Engineer: The target is an Abi family protein from Enterobacterales, possibly just one domain of it: MPTTLYSKPYRTPADLINDLKSKKLEFLDEAEAENTLSQISYYHFKIYLHPLLDPASPGGKHYRKDEYFEYGVELYRFDEKLRVLLFGVIARRLC

The starting design is a 93-residue minibinder: SESEEELEELNESFIEEVAESLLALSSRPRGAEIIARRIKLFIEGFEVLLRRAEENGDERFAQQIERMMDFLRFLLDAVESGDFDALEEFISN

In silico complex, binder last:
């Protein structure tokens, strides 16, 4: 039974986490991060990690100290809620 | 009318969830700045929709958009001022 959880190896949640750790991003709960990354599109999600980057780091490619993956998830979820508000306004027109 | 009442109750609960999420995020370093930028982008999006609604003469839709923009401005004011008293009162009522 195919699911998005079993996508091609270069996009596994574990691979993504290792890449982010190589850029110095911290994780409070890696198991939960894997679960989150299995449920969302990383291509869209990574935009919410951008504000956590340290512009003074080499090439601006490493994350600031004391920034966590989980904060990026919170930003993503907040933005998702704003989109739901917008969709809710549009949907009520059908009445 | 029972469906409309249930949708309105769910919408109010969801509005409170948005406010609670904003409070949590605004307490973190740089949280207020990031959140303010996101809210401003959504207000700009609603302004485009508002102009289209007004051009089409769709008054009901325009009023719904304006109410949502007022809510977003209420959130933005809290985040930019750093004064969350009104927002916390909103959530508890």
């Amino acid at each position: 039974m195919p699911t998005t959880l079993y996508s091609k190896p270069y996009r596994t949640p574990a691979d993504l986490i290792n890449d982010l750790k190589s850029k110095k991003l911290e994780f409070l709960d890696e198991a939960e991060a894997e679960n989150t990354l299995s449920q969302i599109s990383y291509y869209h999600f990574k935009i919410y990690l951008h504000p956590l980057l340290d512009p003074a780091s080499p090439g601006g490619k490493h994350y600031r100290k004391d920034e966590y993956f989980e904060y990026g998830v919170e930003l993503y979820r907040f933005d998702e809620k704003l989109r739901v508000l917008l969709f809710g306004v549009i949907a009520r027109r059908l009445c | 009318s029972e469906s409309e009442e249930e949708l309105e109750e769910l919408n109010e609960s969801f509005i409170e969830e948005v406010a609670e999420s904003l409070l949590a995020l605004s307490s973190r370093p740089r949280g207020a700045e990031i959140i303010a930028r996101r809210i401003k982008l959504f207000i700009e999006g609603f302004e485009v929709l508002l102009r289209r609604a007004e051009e089409n003469g769709d008054e009901r839709f325009a009023q719904q958009i304006e109410r949502m923009m007022d809510f977003l401005r209420f959130l933005l004011d809290a985040v930019e001022s750093g004064d969350f008293d009104a927002l916390e009162e909103f959530i508890s009522n």

Where does it sit?

Analyst: Mostly along the target's helical stretch from Y71 to R93, where hydrophobic residues such as F78, L82 and L85 mix with charged ones such as E74, D79 and R92. All three binder helices take part. The structures and binding effects here are computed, with none measured.

Engineer: Call the best design so far the reference, with each variant making substitutions in that binder. Does V18I+M68R leave predicted binding unchanged?

Analyst: No, it goes up, and this becomes the reference. In helix 1, I18 keeps valine's contact with target K81 but loses L85, which binder F46 picks up. In helix 3, R68 lies against target L85 and V89 as methionine does, probably through its aliphatic stem, despite bringing positive charge near R92. Neither substitution can be credited alone.

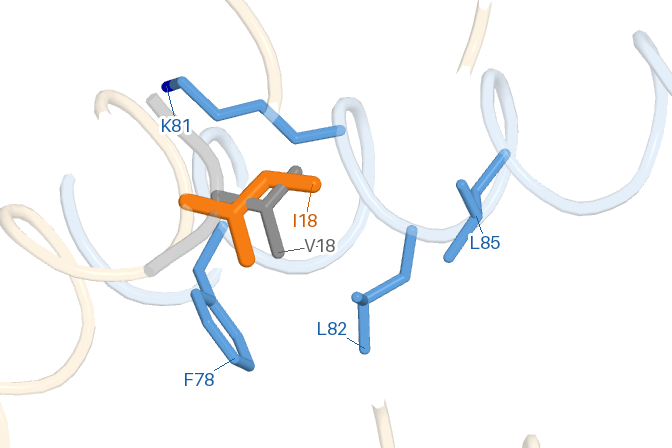
V18I near target F78, K81, L82 and L85, with the old side chain gray, the new one orange and target residues blue. The close-ups each come from a single predicted structure, whose polar contacts are dashed; some don't hold up in repeat predictions, and the text doesn't count them.

Engineer: Does L25K leave predicted affinity intact?

Analyst: No, it drops sharply, and the variant has no reliable pose. L25, in helix 1, nestles among target Y71, E74, L75 and F78. Burying a charge in that largely hydrophobic patch is probably costly, even with E74 nearby.

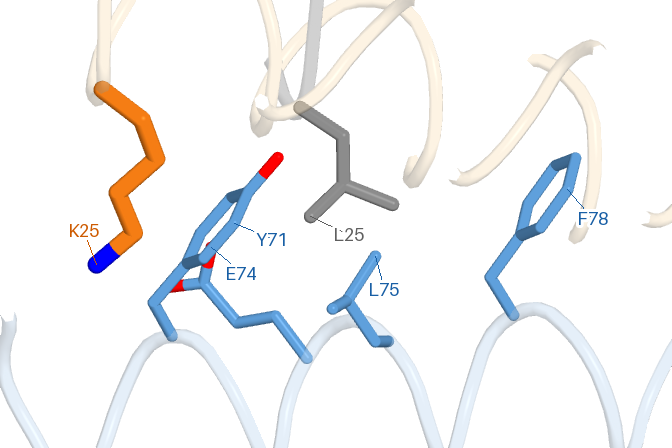
L25K laid onto the reference pose, beside target Y71, E74, L75 and F78.

Engineer: Is the design expected to bind worse after R30G?

Analyst: No, about the same, so R30 stays. This loop arginine hydrogen-bonds to the backbone of target P51, pairs with E67 and rests against the like-charged R64. Glycine keeps none of that, so perhaps the attractions and repulsion roughly cancel.

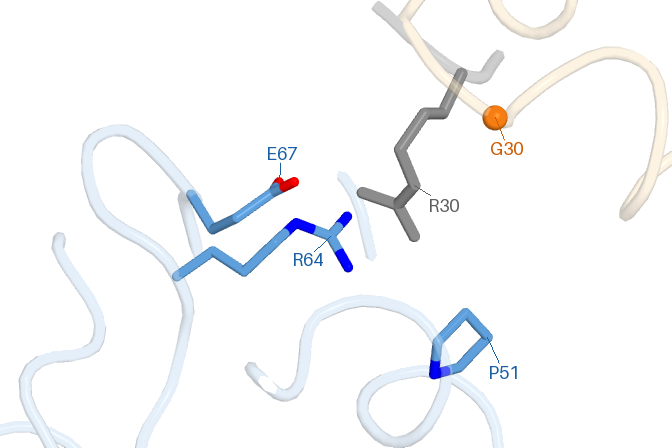
R30G with target P51, R64 and E67.

Engineer: If the reference acquires L25W, which way does modelled binding move?

Analyst: Downward. Tryptophan still touches target Y71, E74 and L75 but loses F78. Binder I18 gains F78 and L49 gains L86, apparently without compensating. The large ring may fit this patch poorly.

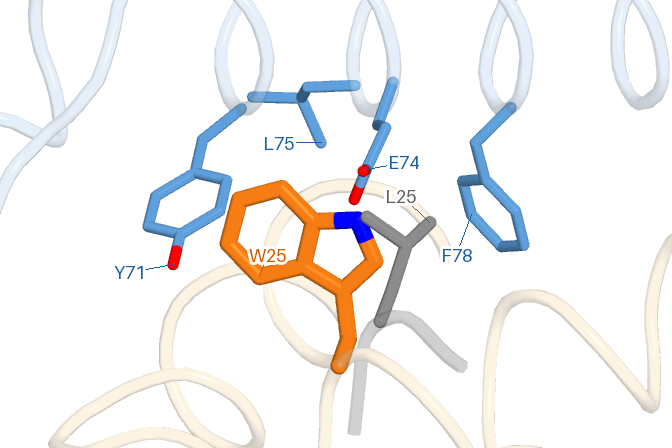
L25W among target Y71, E74, L75 and F78.

Engineer: What does E9I do to predicted affinity?

Analyst: Leaves it much as it is. E9, in helix 1, only grazes target R92, and isoleucine finds no lasting contact, so little is at stake.

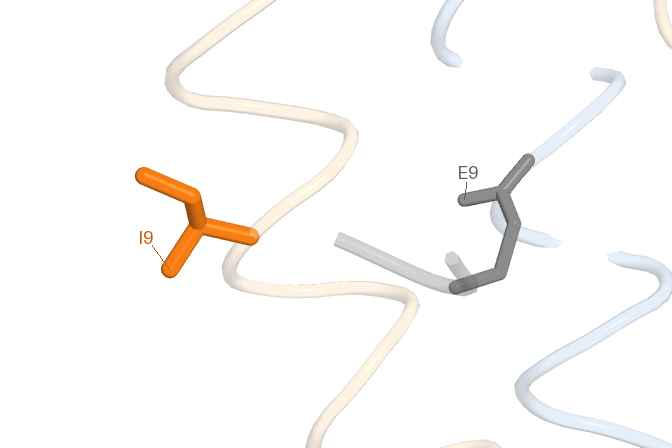
E9I with the old binder laid onto the new pose and no target residue near enough to draw.

Engineer: Does Q64D leave computed binding unchanged?

Analyst: Yes, essentially. The helix 3 glutamine brushes target V89 and R92, while aspartate forms a salt bridge with R92. That pairing may only repay the cost of shedding water. It is not carried forward.

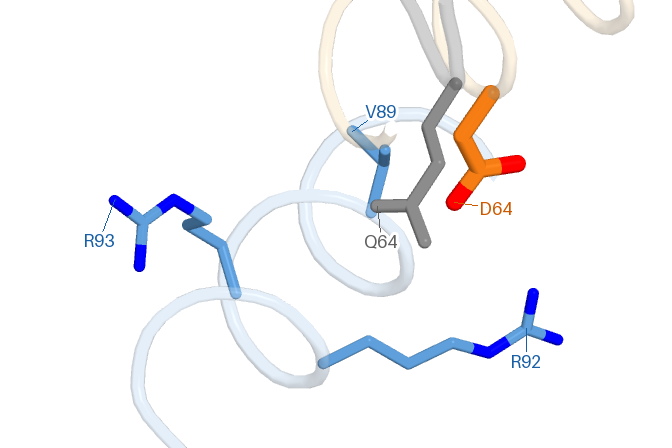
Q64D near target V89, R92 and R93.

Engineer: Is predicted affinity intact after R60L?

Analyst: Yes, it holds about level. Neither side chain at this helix 3 position stays in contact with the target, so removing the charge probably matters little.

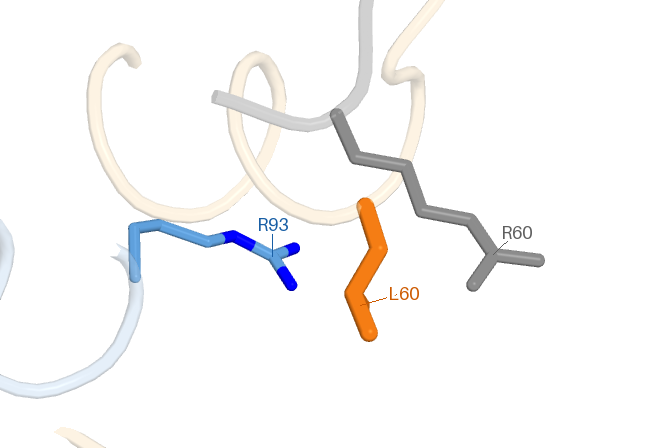
R60L with target R93.

Engineer: Does L25D make a worse binder than the reference?

Analyst: Yes, far worse in the prediction, with no trustworthy pose. Aspartate would replace leucine's packing against target Y71, L75 and F78 with a negative charge beside E74. Both charges fare badly here, which suggests a need for a nonpolar side chain.

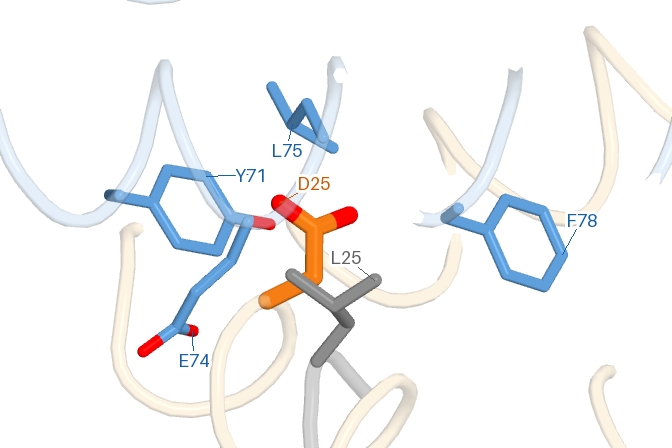
L25D laid onto the reference pose, beside target Y71, E74, L75 and F78.

Engineer: With E9S, which way would binding be expected to go?

Analyst: Probably nowhere. Serine, like isoleucine, gives up the glancing contact with target R92, so this position seems peripheral.

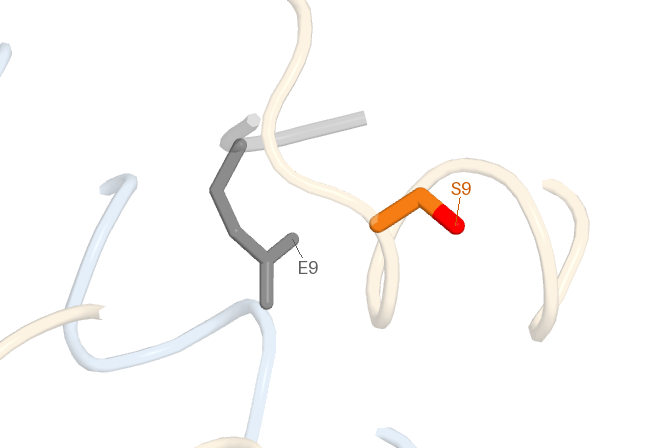
E9S with the old binder laid onto the new pose and no target residue within drawing range.

Engineer: What does F42R+I65T do to modelled affinity?

Analyst: Reduces it greatly, leaving the pose uncertain. F42, in helix 2, lies against target D79, L82 and R83, whereas I65, in helix 3, only skims V89. Putting a charge beside L82 and R83 is a plausible cause, but threonine could also loosen the binder's fold, and the pair does not separate them.

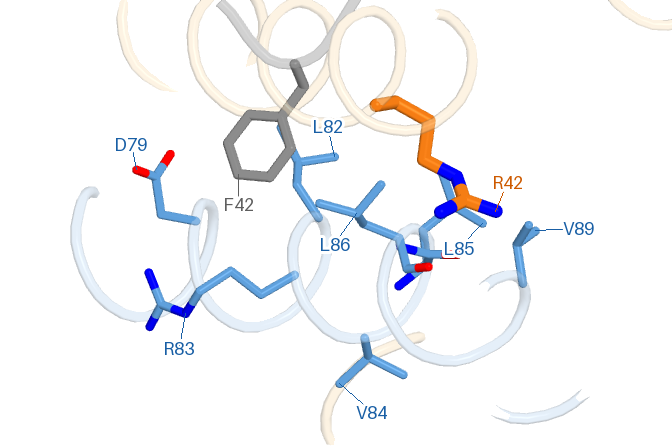
F42R laid onto the reference pose, with target residues including D79, L82, R83 and L86.

Engineer: Does I39Y leave predicted binding where it is?

Analyst: No, it falls steeply, and no dependable pose emerges. I39, in helix 2, presses against target F78. Tyrosine's ring and hydroxyl probably lack room there.

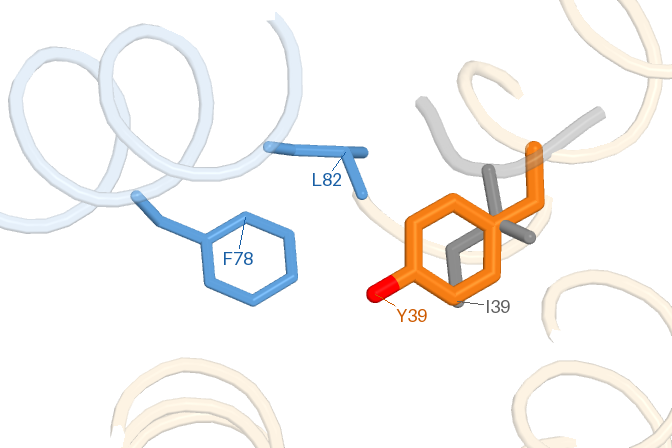
I39Y beside target F78 and L82.

Engineer: Does computed affinity stay intact with I35E?

Analyst: No, the loss is large, and again the placement is uncertain. I35, one turn from I39, also meets target F78. Glutamate would put a charge against that ring and near the acidic D79, both likely unfavorable.

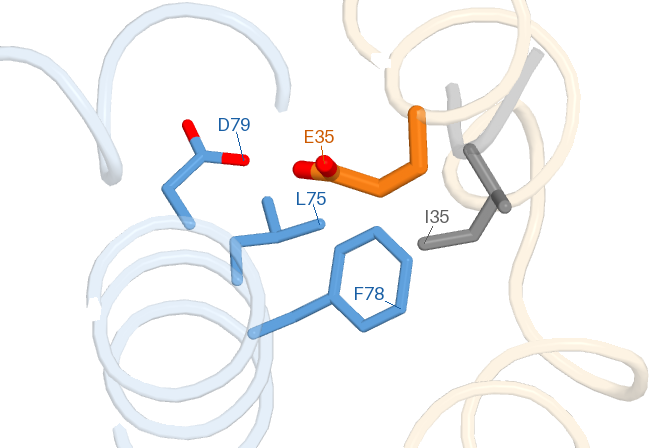
I35E near target L75, F78 and D79.

Engineer: Is the F42M variant predicted to bind worse than the reference?

Analyst: Yes, worse. Methionine keeps target L82 and reaches L86, but lets go of D79 and R83. A flexible chain seems an incomplete replacement for phenylalanine's broad, rigid face.

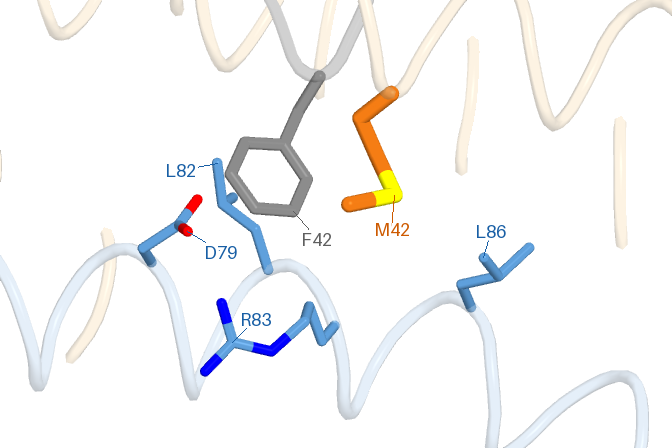
F42M with target D79, L82, R83 and L86.

Engineer: If the reference takes on L22F, where does modelled binding go?

Analyst: It stays roughly flat, so the substitution is not kept. Both residues reach target F78 from helix 1. Binder I18 regains target L85, while binder R30 loses its salt bridge to E67. The extra bulk brings no evident benefit.

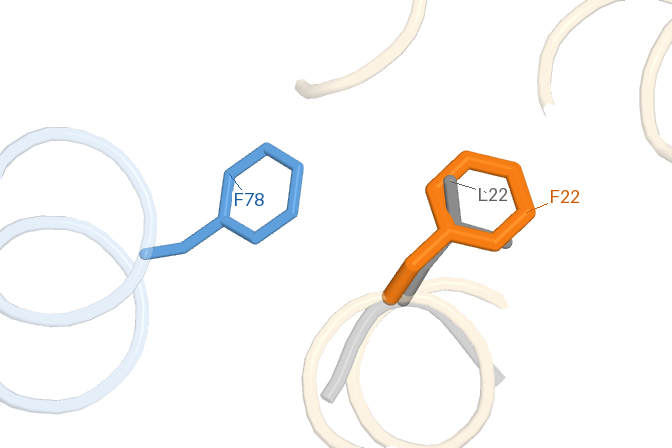
L22F against target F78.

Engineer: What does L22A do to predicted affinity?

Analyst: Raises it, making this the reference. Alanine still touches target F78, and binder R30 again loses E67, so the contacts do not explain the gain. Alanine's helix preference might help, but simple crowding is doubtful, since phenylalanine is tolerated.

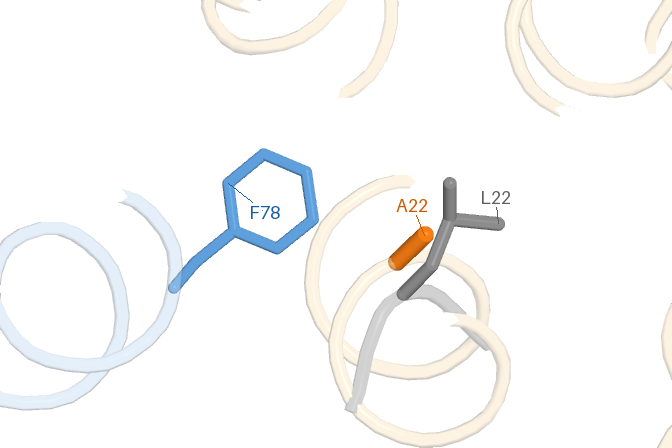
L22A against target F78.

Engineer: Is expected binding unchanged by E6Q?

Analyst: Yes, nearly. Early in helix 1, glutamate's faint contact with target R92 disappears, as does a salt bridge between binder R28 and target E67. Neither appears to count for much.

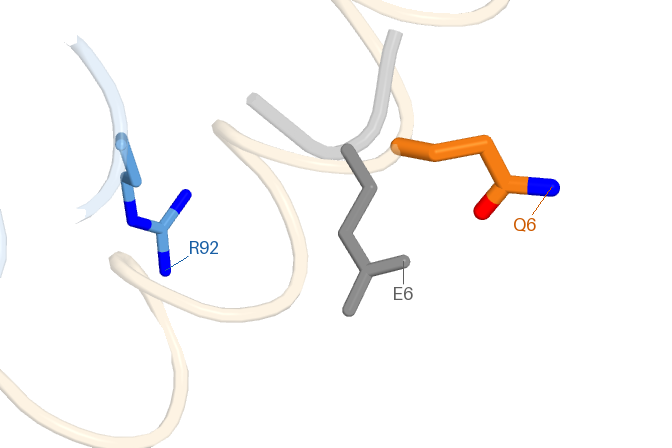
E6Q with target R92.

Engineer: Does L25I leave modelled affinity intact?

Analyst: It actually increases, and this variant becomes the reference. Isoleucine gives up target Y71 but holds E74, L75 and F78, while binder R28 switches its salt bridge from target E67 to E74. Unlike tryptophan, this compact nonpolar side chain retains F78. Its branched shape or the new pairing could explain the gain.

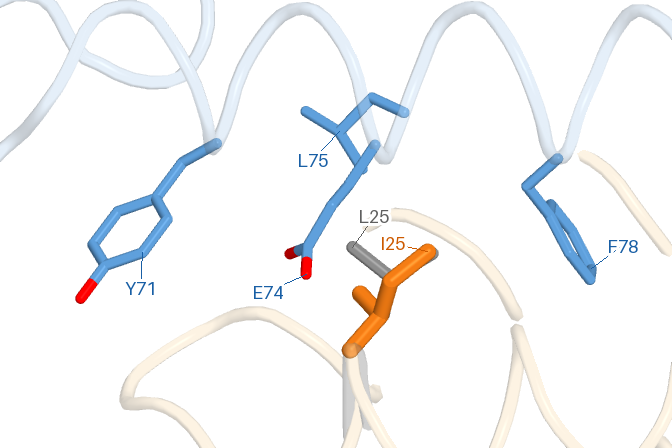
L25I among target Y71, E74, L75 and F78.

Engineer: Does L7N make the predicted binding worse?

Analyst: No, it is about the same, and L7 stays. This helix 1 leucine leans on target R92, which asparagine hardly reaches. That packing at the edge looks dispensable.

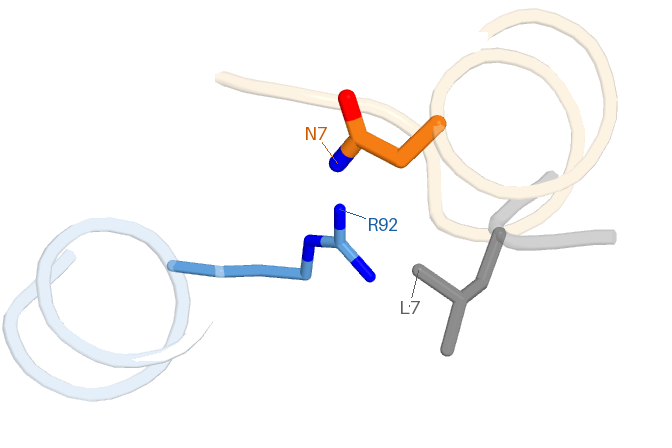
L7N near target R92, with the old binder laid onto the new pose.

Engineer: If the reference acquires A24K+R52E, which way does computed binding move?

Analyst: Probably neither way. In helix 1, lysine adds packing and a salt bridge with target E74, where alanine has no stable contact. Position 52, in helix 2, stays clear of the target either way. Binder R28 already pairs with E74, so another partner may add little, though the substitutions could also offset each other. Neither is kept.

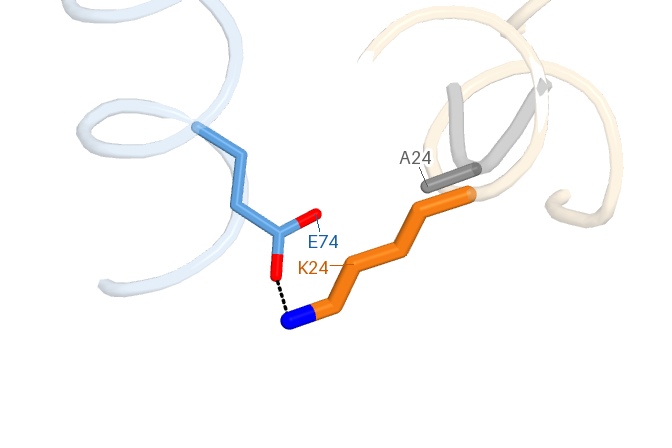
A24K beside target E74.

Engineer: Which design comes out best overall?

Analyst: The one carrying V18I+L22A+L25I+M68R, predicted to bind far better than the start, with a confidently modelled interface: SESEEELEELNESFIEEIAESALAISSRPRGAEIIARRIKLFIEGFEVLLRRAEENGDERFAQQIERRMDFLRFLLDAVESGDFDALEEFISN

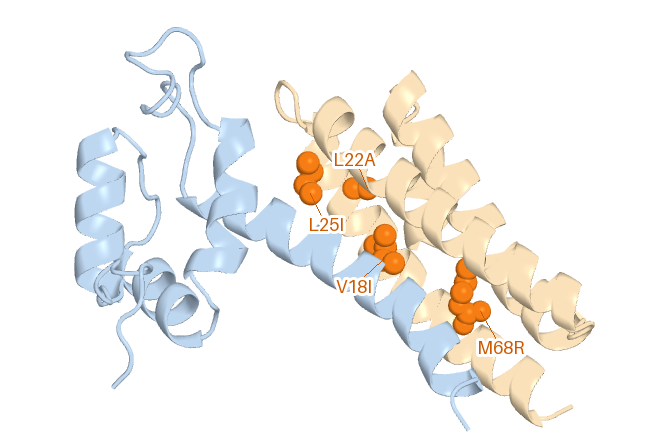
The final complex, with the target pale blue, the binder pale orange and the side chains that differ from the start as orange spheres.

Engineer: So what does this target want from a binder?

Analyst: The predictions favor closely fitted nonpolar packing around target F78 and its neighbors. Binder position 25 does best with isoleucine, ahead of leucine, and poorly with tryptophan or either charge. Position 22 does best with alanine. Isoleucines at 35 and 39 are worth keeping, as is phenylalanine at 42 against target L82 and R83.

Further along, binder F14, F46 and F61 cover the surface around target L85 and V89, though no variant probes them. I18 and R68 also sit there and are favored as a pair.

At the margins, binder positions 6, 7, 9, 30, 60 and 64 tolerate the changes tried, and the variants that add a salt bridge from 24 or 64 bring no predicted gain. The main things to avoid are charge in the hydrophobic patch around target F78 and bulky rings at binder positions 25 and 39.